The target is a glutathione peroxidase from Bacteroidota, possibly a single domain of the protein, and the starting binder is a nanobody. All structures and binding effects described here are predicted by computation, and none is measured.

Target sequence: MSIYDFQIESLEGEKIDFSKYKGKKLLIVNTASECGYTPQYADLQELHENFGDQIEILGFPANNFGGQEPGSNQEIAQFCEKNYGVSFQMFAKINAIGPKQHPLYKLLKEKTGKEPNWNFCKYLVSEDGEEISFYPSSVNPGEIAEKL

Starting nanobody: QVQLVESGGGLVQAGGSLRLSCAVSGRTKGVGIVGWFRQAPGKEREFVAGIHVARGTTYVADSAKGRFTISRDNAKNSVYLQMDSLKPEDTALYYCAAIKLFRRDDPSTPEAYDYWGQGTQVTVSS

Backbone model:
Amino acid sequence: MSIYDFQIESLEGEKIDFSKYKGKKLLIVNTASECGYTPQYADLQELHENFGDQIEILGFPANNFGGQEPGSNQEIAQFCEKNYGVSFQMFAKINAIGPKQHPLYKLLKEKTGKEPNWNFCKYLVSEDGEEISFYPSSVNPGEIAEKL
Amino acid sequence: QVQLVESGGGLVQAGGSLRLSCAVSGRTKGVGIVGWFRQAPGKEREFVAGIHVARGTTYVADSAKGRFTISRDNAKNSVYLQMDSLKPEDTALYYCAAIKLFRRDDPSTPEAYDYWGQGTQVTVSS
Repeated sequence: MSIYDFQIESLEGEKIDFSKYKGKKLLIVNTASECGYTPQYADLQELHENFGDQIEILGFPANNFGGQEPGSNQEIAQFCEKNYGVSFQMFAKINAIGPKQHPLYKLLKEKTGKEPNWNFCKYLVSEDGEEISFYPSSVNPGEIAEKL
Repeated sequence: QVQLVESGGGLVQAGGSLRLSCAVSGRTKGVGIVGWFRQAPGKEREFVAGIHVARGTTYVADSAKGRFTISRDNAKNSVYLQMDSLKPEDTALYYCAAIKLFRRDDPSTPEAYDYWGQGTQVTVSS
């Protein structure tokens, strides 16, 4: 199964076909609105604004860690826009771990041997989808930008 | 790294205009803000204007408002300071400077800036 075979609902309800991401690096991030790491949204937005020709940022809200994403998809969308001006792709809330783990996160775990243990963990996917690196919450988006 | 090269300075009569250019080279995608500072002999460096490269947001010191305009041309990796209605008090060495991406410092403080140019002299005669 390829990461490009997925069709996943956006935060606004549109189905996003992942085949459009072929040829760009992907940064897949599980997010939350009420976390000490939530200010990383500002850095993700700066990464998007300055490196968007090389890397696509894909944000996945998840309430699995500390209950720190309790809101509806509509509330999350309003939070992201109002507080951080987020313009990179956000998706409908999912489970990043557990029995109801989203198939994308199951695939990422299978390919890396790693799954999120907290909010703002990141998977960096190569342009052809063959290499995937995992980064914990404490690795800031600016550190990832240095690898580009 | 990032290199900054200023140009466009010179001698101009009071009331005249000059346009300063700042050419940005090296790792240009790592630059968040470009700013202009000036330093007259015996004085501290003074913020003049700054621009967020990606967003285009500008910051202009009170002493320059209404007279100086900062702009960018991202295709040329250049930032410009248009200086109109020049006064003898504007005589100074003008520096271009840059703040890295992912910084949250006040763009009006010289300590926020990671990279500095060599400066270009502006002399306004009375």

Residues are numbered sequentially along each chain, without an antibody numbering scheme. The nanobody sits on a largely helical, acidic surface. From its CDR3 loop, Leu101 and Phe102 lie against the target around Glu46, while Arg104 forms salt bridges with Asp43 and Glu46. In CDR2, Arg55 pairs with the target's Glu49. In CDR1, Lys29 pairs with the target's Asp53, and Arg27 hydrogen-bonds to the backbone of its Ala145.

Each candidate is built from the reference, the best design so far, and compared with it. All substitutions are in the nanobody.

## Candidate 1: Lys29Arg

Lys29Arg, in CDR1, leaves predicted binding essentially unchanged. Lysine rests against the target's Phe51 and forms a salt bridge with Asp53. Arginine, also long and positively charged, does the same and adds a hydrogen bond to the backbone of Asn50, without evident benefit. The starting design remains the reference.

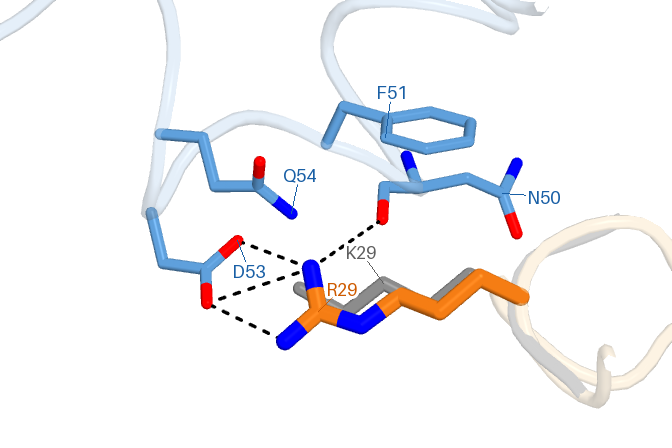
Lys29Arg beside the target's Asn50, Phe51 and Asp53, with the old side chain gray, the new one orange and target residues blue. Only one of the repeated predictions is pictured each time, with dashes for its possible hydrogen bonds; the text goes by what most predictions agree on, which may be fewer bonds.

## Candidate 2: Arg55Asn/Leu101Tyr

The predicted effect of Arg55Asn/Leu101Tyr is strongly negative, and the candidate cannot be placed reliably on the target. Asparagine lacks the charge that pairs Arg55 with the target's Glu49. Tyrosine may be too bulky where Leu101 fits against Glu46, Asn50 and Phe51. Either could be responsible, and neither is kept.

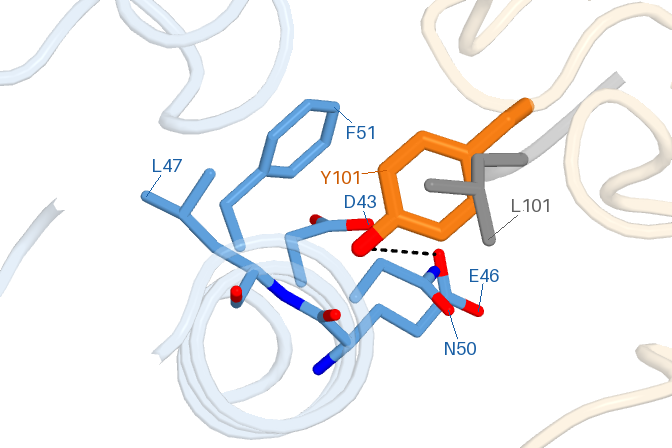
Leu101Tyr with the target's Glu46, Asn50 and Phe51.

## Candidate 3: His52Lys

With His52Lys, in CDR2, computed binding goes up. Histidine only grazes the target's Glu49, and lysine makes no persistent contact, so direct contacts do not explain the gain. A positive charge near this acidic surface may supply longer-range attraction. This candidate becomes the reference.

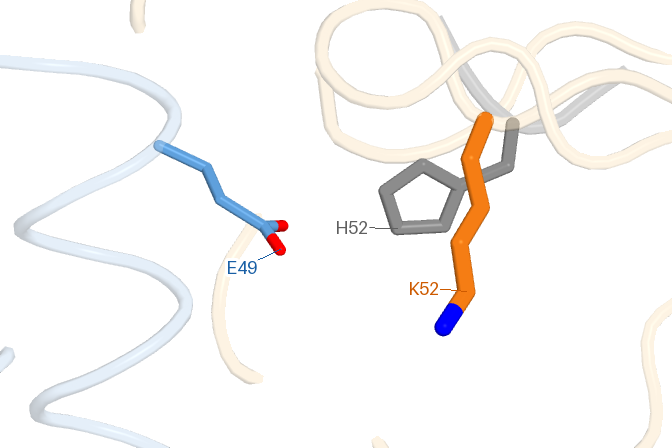
His52Lys near the target's Glu49.

## Candidate 4: Ala54Thr/Arg104Met

Ala54Thr/Arg104Met is predicted to be very harmful, leaving the binding orientation uncertain. In the reference, Ala54 lies against the target's Glu49, where branched threonine may lack room. Arg104 touches Ala42 and pairs with Asp43 and Glu46; methionine offers a long chain but no charge for these salt bridges. Both substitutions are dropped, their effects unseparated.

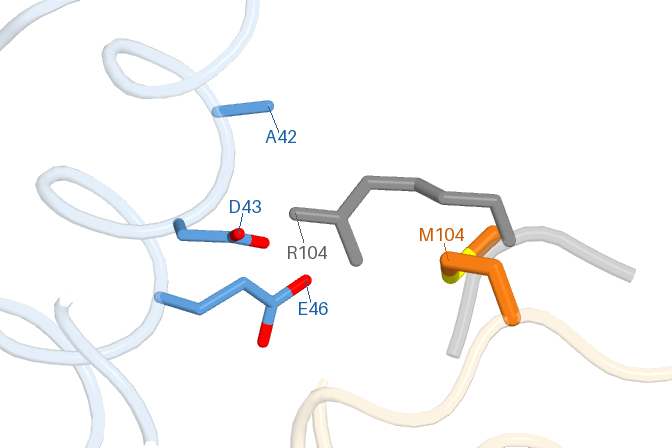
Arg104Met with the target's Ala42, Asp43 and Glu46.

## Candidate 5: Phe102Trp/Arg104Lys

Predicted binding is greatly reduced by Phe102Trp/Arg104Lys, and no dependable model of the complex emerges. Phe102 nestles among the target's Asp43, Glu46, Leu47, Gly142 and Ala145, with its backbone hydrogen-bonded to Glu46. Tryptophan may overfill this space. Lysine keeps the charge of Arg104 but lacks its broad guanidinium group, which can span neighbouring carboxylates. The reference stands.

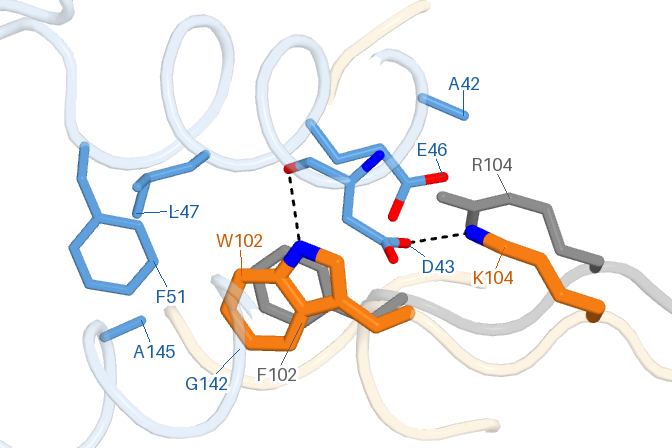
Phe102Trp/Arg104Lys with the target's Asp43, Glu46, Leu47, Gly142 and Ala145.

## Candidate 6: Leu101His/Arg104Val

Computed binding goes down sharply with Leu101His/Arg104Val, and the nanobody's placement becomes unreliable. Histidine puts a polar ring where leucine covers the target's Phe51, and short, neutral valine cannot form salt bridges with Asp43 and Glu46. Either change could undermine CDR3, and the pair is discarded.

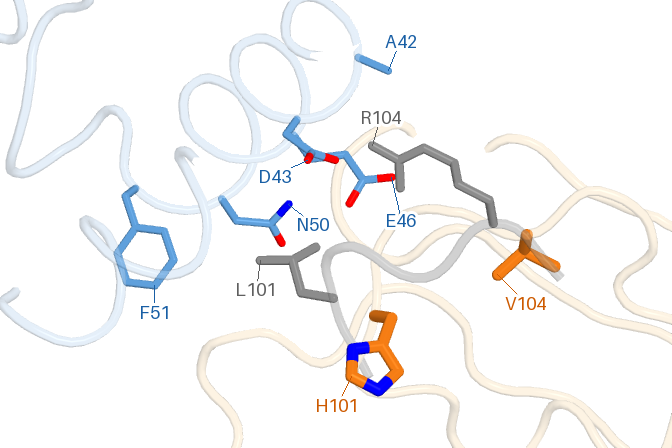
Leu101His/Arg104Val laid onto the reference pose, with the target's Asp43, Glu46, Asn50 and Phe51.

## Candidate 7: Ala54Tyr

Ala54Tyr has a strongly negative predicted effect, with no trustworthy pose. Alanine's methyl group lies directly against the target's Glu49, and the likely explanation is that a large aromatic ring cannot fit there. Here the loss belongs to a single substitution, and Ala54 stays.

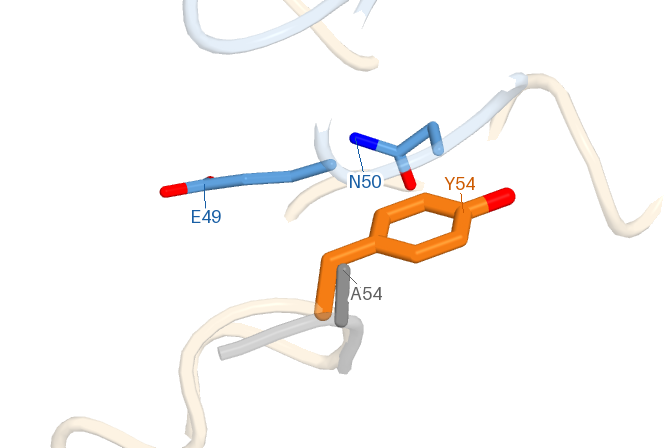
Ala54Tyr laid onto the reference pose, beside the target's Glu49 and Asn50.

## Candidate 8: Phe102His

On its own, Phe102His is predicted to be very harmful, and the complex is no longer modelled with confidence. Histidine retains a flat ring, but a smaller and more polar one. It probably covers the nonpolar surface of the target's Leu47, Gly142 and Ala145 less well, and costs more to remove from water. Phe102 is retained.

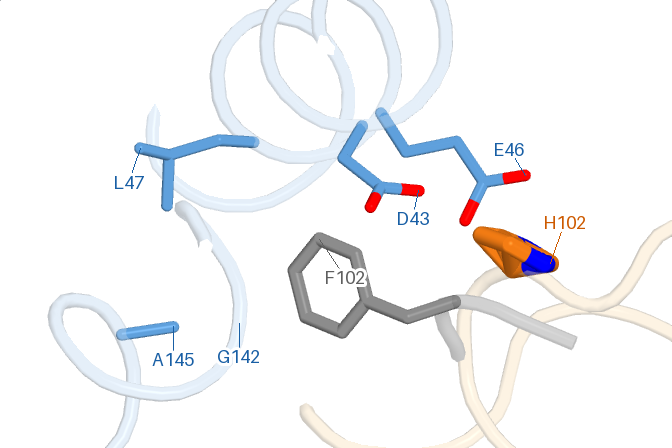
Phe102His laid onto the reference pose, among the target's Glu46, Leu47, Gly142 and Ala145.

## Candidate 9: Lys29Gly/Arg55Tyr

For Lys29Gly/Arg55Tyr, predicted binding is much reduced and the pose is unresolved. Glycine removes the side chain that, in the reference, touches the target's Phe51, pairs with Asp53 and hydrogen-bonds to the Asn50 backbone. Tyrosine cannot replace the salt bridge between Arg55 and Glu49. Lost charge pairing in CDR1, CDR2 or both is a plausible cause, and the reference is unchanged.

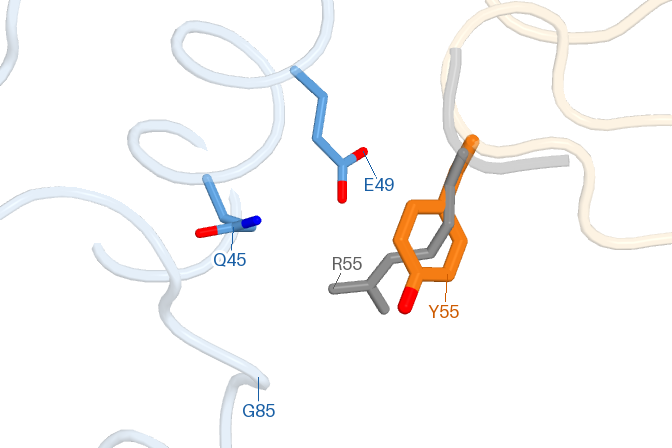
Arg55Tyr with the target's Gln45, Glu49 and Gly85.

## Candidate 10: Arg55Leu/Arg104Lys

Arg55Leu/Arg104Lys makes computed binding go down, though the nanobody can still be placed. Leu55 touches the target's Glu49 but forms no salt bridge. Lys104 still pairs with Asp43 but loses Glu46 and Ala42. Weaker charge pairing probably explains the decline, and neither substitution is kept. Since a pose survives with Lys104, tryptophan may have contributed to the larger loss in candidate 5.

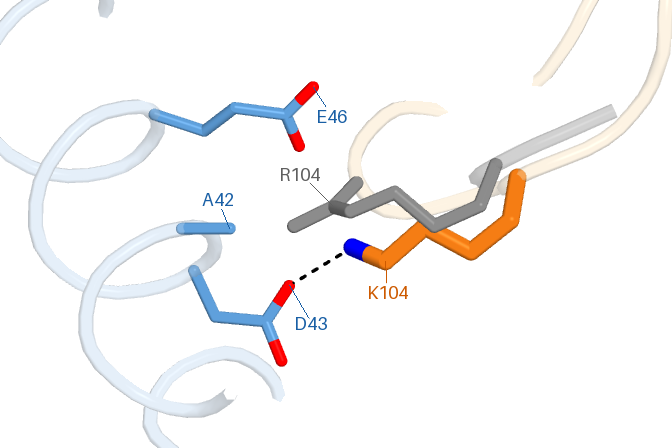
Arg104Lys with the target's Ala42, Asp43 and Glu46.

## Candidate 11: Leu101Asn/Arg104Tyr

The predicted effect of Leu101Asn/Arg104Tyr is severely negative, and no credible arrangement is found. Asparagine is close to leucine in size, but its amide is a poor partner for the target's Phe51. Tyrosine can donate a hydrogen bond but offers no positive charge to Asp43 and Glu46. The loss cannot be assigned to either alone, and both are set aside.

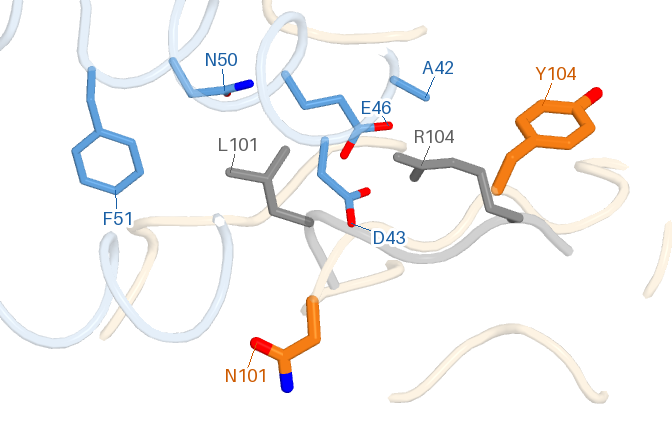
Leu101Asn/Arg104Tyr laid onto the reference pose, with the target's Asp43, Glu46, Asn50 and Phe51.

## Candidate 12: Phe102Leu/Arg104Ile

Phe102Leu/Arg104Ile is predicted to be highly harmful, again leaving the pose in doubt. Leucine is nonpolar but lacks the flat face that phenylalanine lays near the target's Leu47 and Gly142. Isoleucine puts hydrocarbon where arginine meets Asp43 and Glu46. Shape, charge or both may be at fault, and the reference stands.

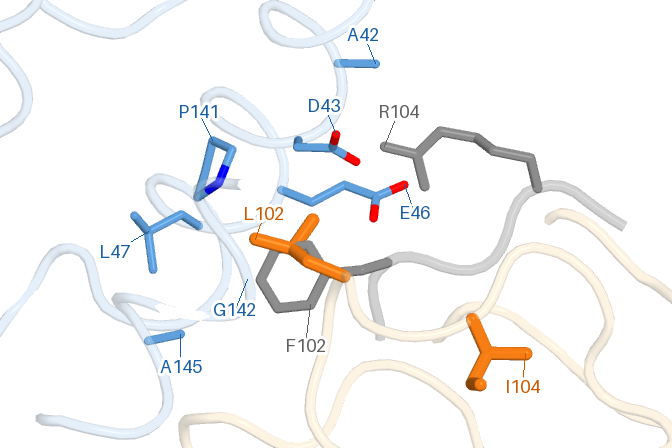
Phe102Leu/Arg104Ile with the target's Asp43, Glu46, Leu47, Gly142 and Ala145.

## Candidate 13: Gly30Phe/Gly32Ser

With Gly30Phe/Gly32Ser, in CDR1, predicted binding is greatly improved. Neither glycine makes lasting contact with the target. Phe30 now lies against Phe51, Ala145 and Glu146, while Ser32 just brushes Glu46. Nearby, the nanobody's Arg27 gains a salt bridge with Glu146, and the backbones of Lys29 and Val31 gain hydrogen bonds to Asn50.

The new ring plausibly buries nonpolar surface, and replacing flexible glycines may steady the loop, although the contributions of the substitutions are not separated. This candidate becomes the reference.

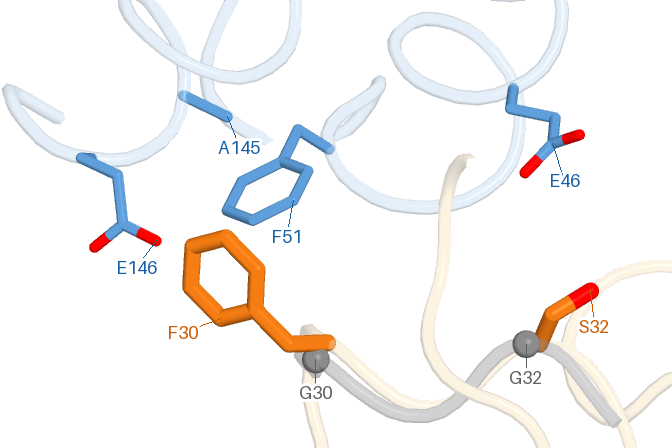
Gly30Phe/Gly32Ser with the target's Glu46, Phe51, Ala145 and Glu146.

## Candidate 14: Lys29Arg

In the altered CDR1, Lys29Arg is predicted to be harmless, with no clear gain. Arginine reproduces lysine's hydrogen bonds to the target's Asn50, its contact with Phe51 and its salt bridge with Asp53. Either long, positive side chain appears to serve, and Lys29 stays.

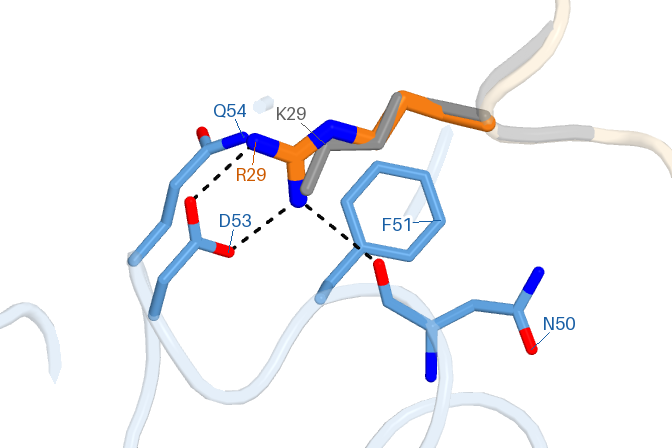
Lys29Arg with the target's Asn50, Phe51 and Asp53.

## Candidate 15: Thr58Ile

Predicted binding is about unchanged by Thr58Ile, in CDR2. Neither threonine nor isoleucine holds a contact with the target, which probably explains the indifference. A salt bridge appears between the nanobody's Lys52 and the target's Glu46, but brings no clear advantage. Thr58 is retained.

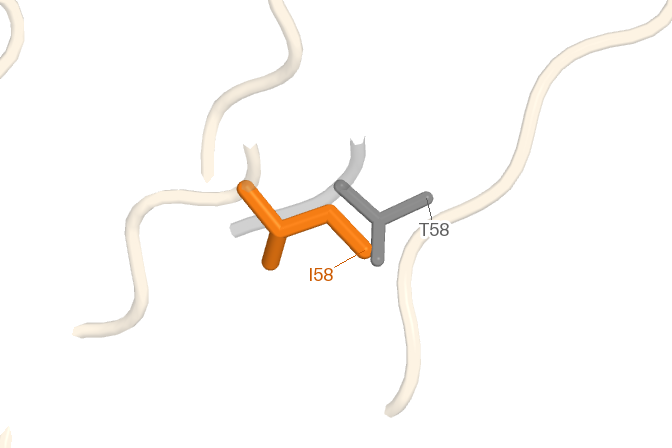
Thr58Ile, with no target residue close enough to be drawn.

## The resulting design

The best design is candidate 13, which carries Gly30Phe/Gly32Ser/His52Lys. Its predicted binding is greatly improved over the start, and its interface is modelled with moderate confidence. In this model, Lys52 forms a salt bridge with the target's Glu49.

Final nanobody: QVQLVESGGGLVQAGGSLRLSCAVSGRTKFVSIVGWFRQAPGKEREFVAGIKVARGTTYVADSAKGRFTISRDNAKNSVYLQMDSLKPEDTALYYCAAIKLFRRDDPSTPEAYDYWGQGTQVTVSS

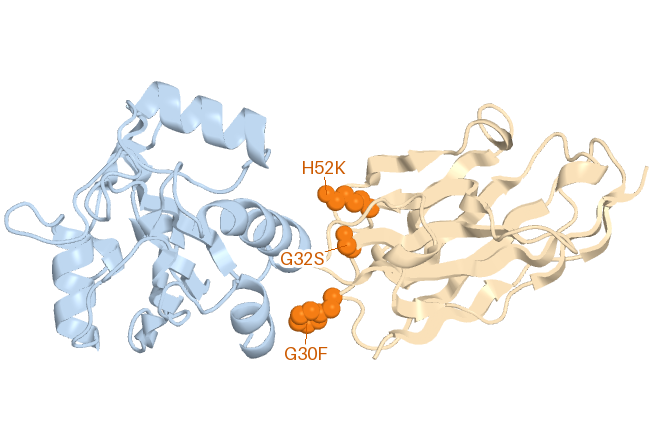
The final complex, with the target pale blue, the nanobody pale orange and side chains that differ from the start as orange spheres.

## What the predictions favor

On this target, the predictions favor nonpolar contacts bordered by positive charges. The nanobody's Phe102 suits the space by the target's Leu47, Gly142 and Ala145, and Leu101 suits the surface by Phe51. Phe30, introduced together with Ser32, extends this cover across Phe51 and Ala145, while the CDR1 backbone hydrogen-bonds to Asn50.

Around these contacts, long basic side chains meet the target's acids: Arg104 at Asp43 and Glu46, Arg55 and Lys52 at Glu49, lysine or arginine at position 29 at Asp53, and Arg27 at Glu146. Position 54 appears to need a small side chain.

The clearest things to avoid are a bulky ring at position 54 and a polar ring at position 102. Replacing Leu101, Arg55 or Arg104, or removing the side chain at position 29, is also disfavored, though that evidence comes only from paired substitutions.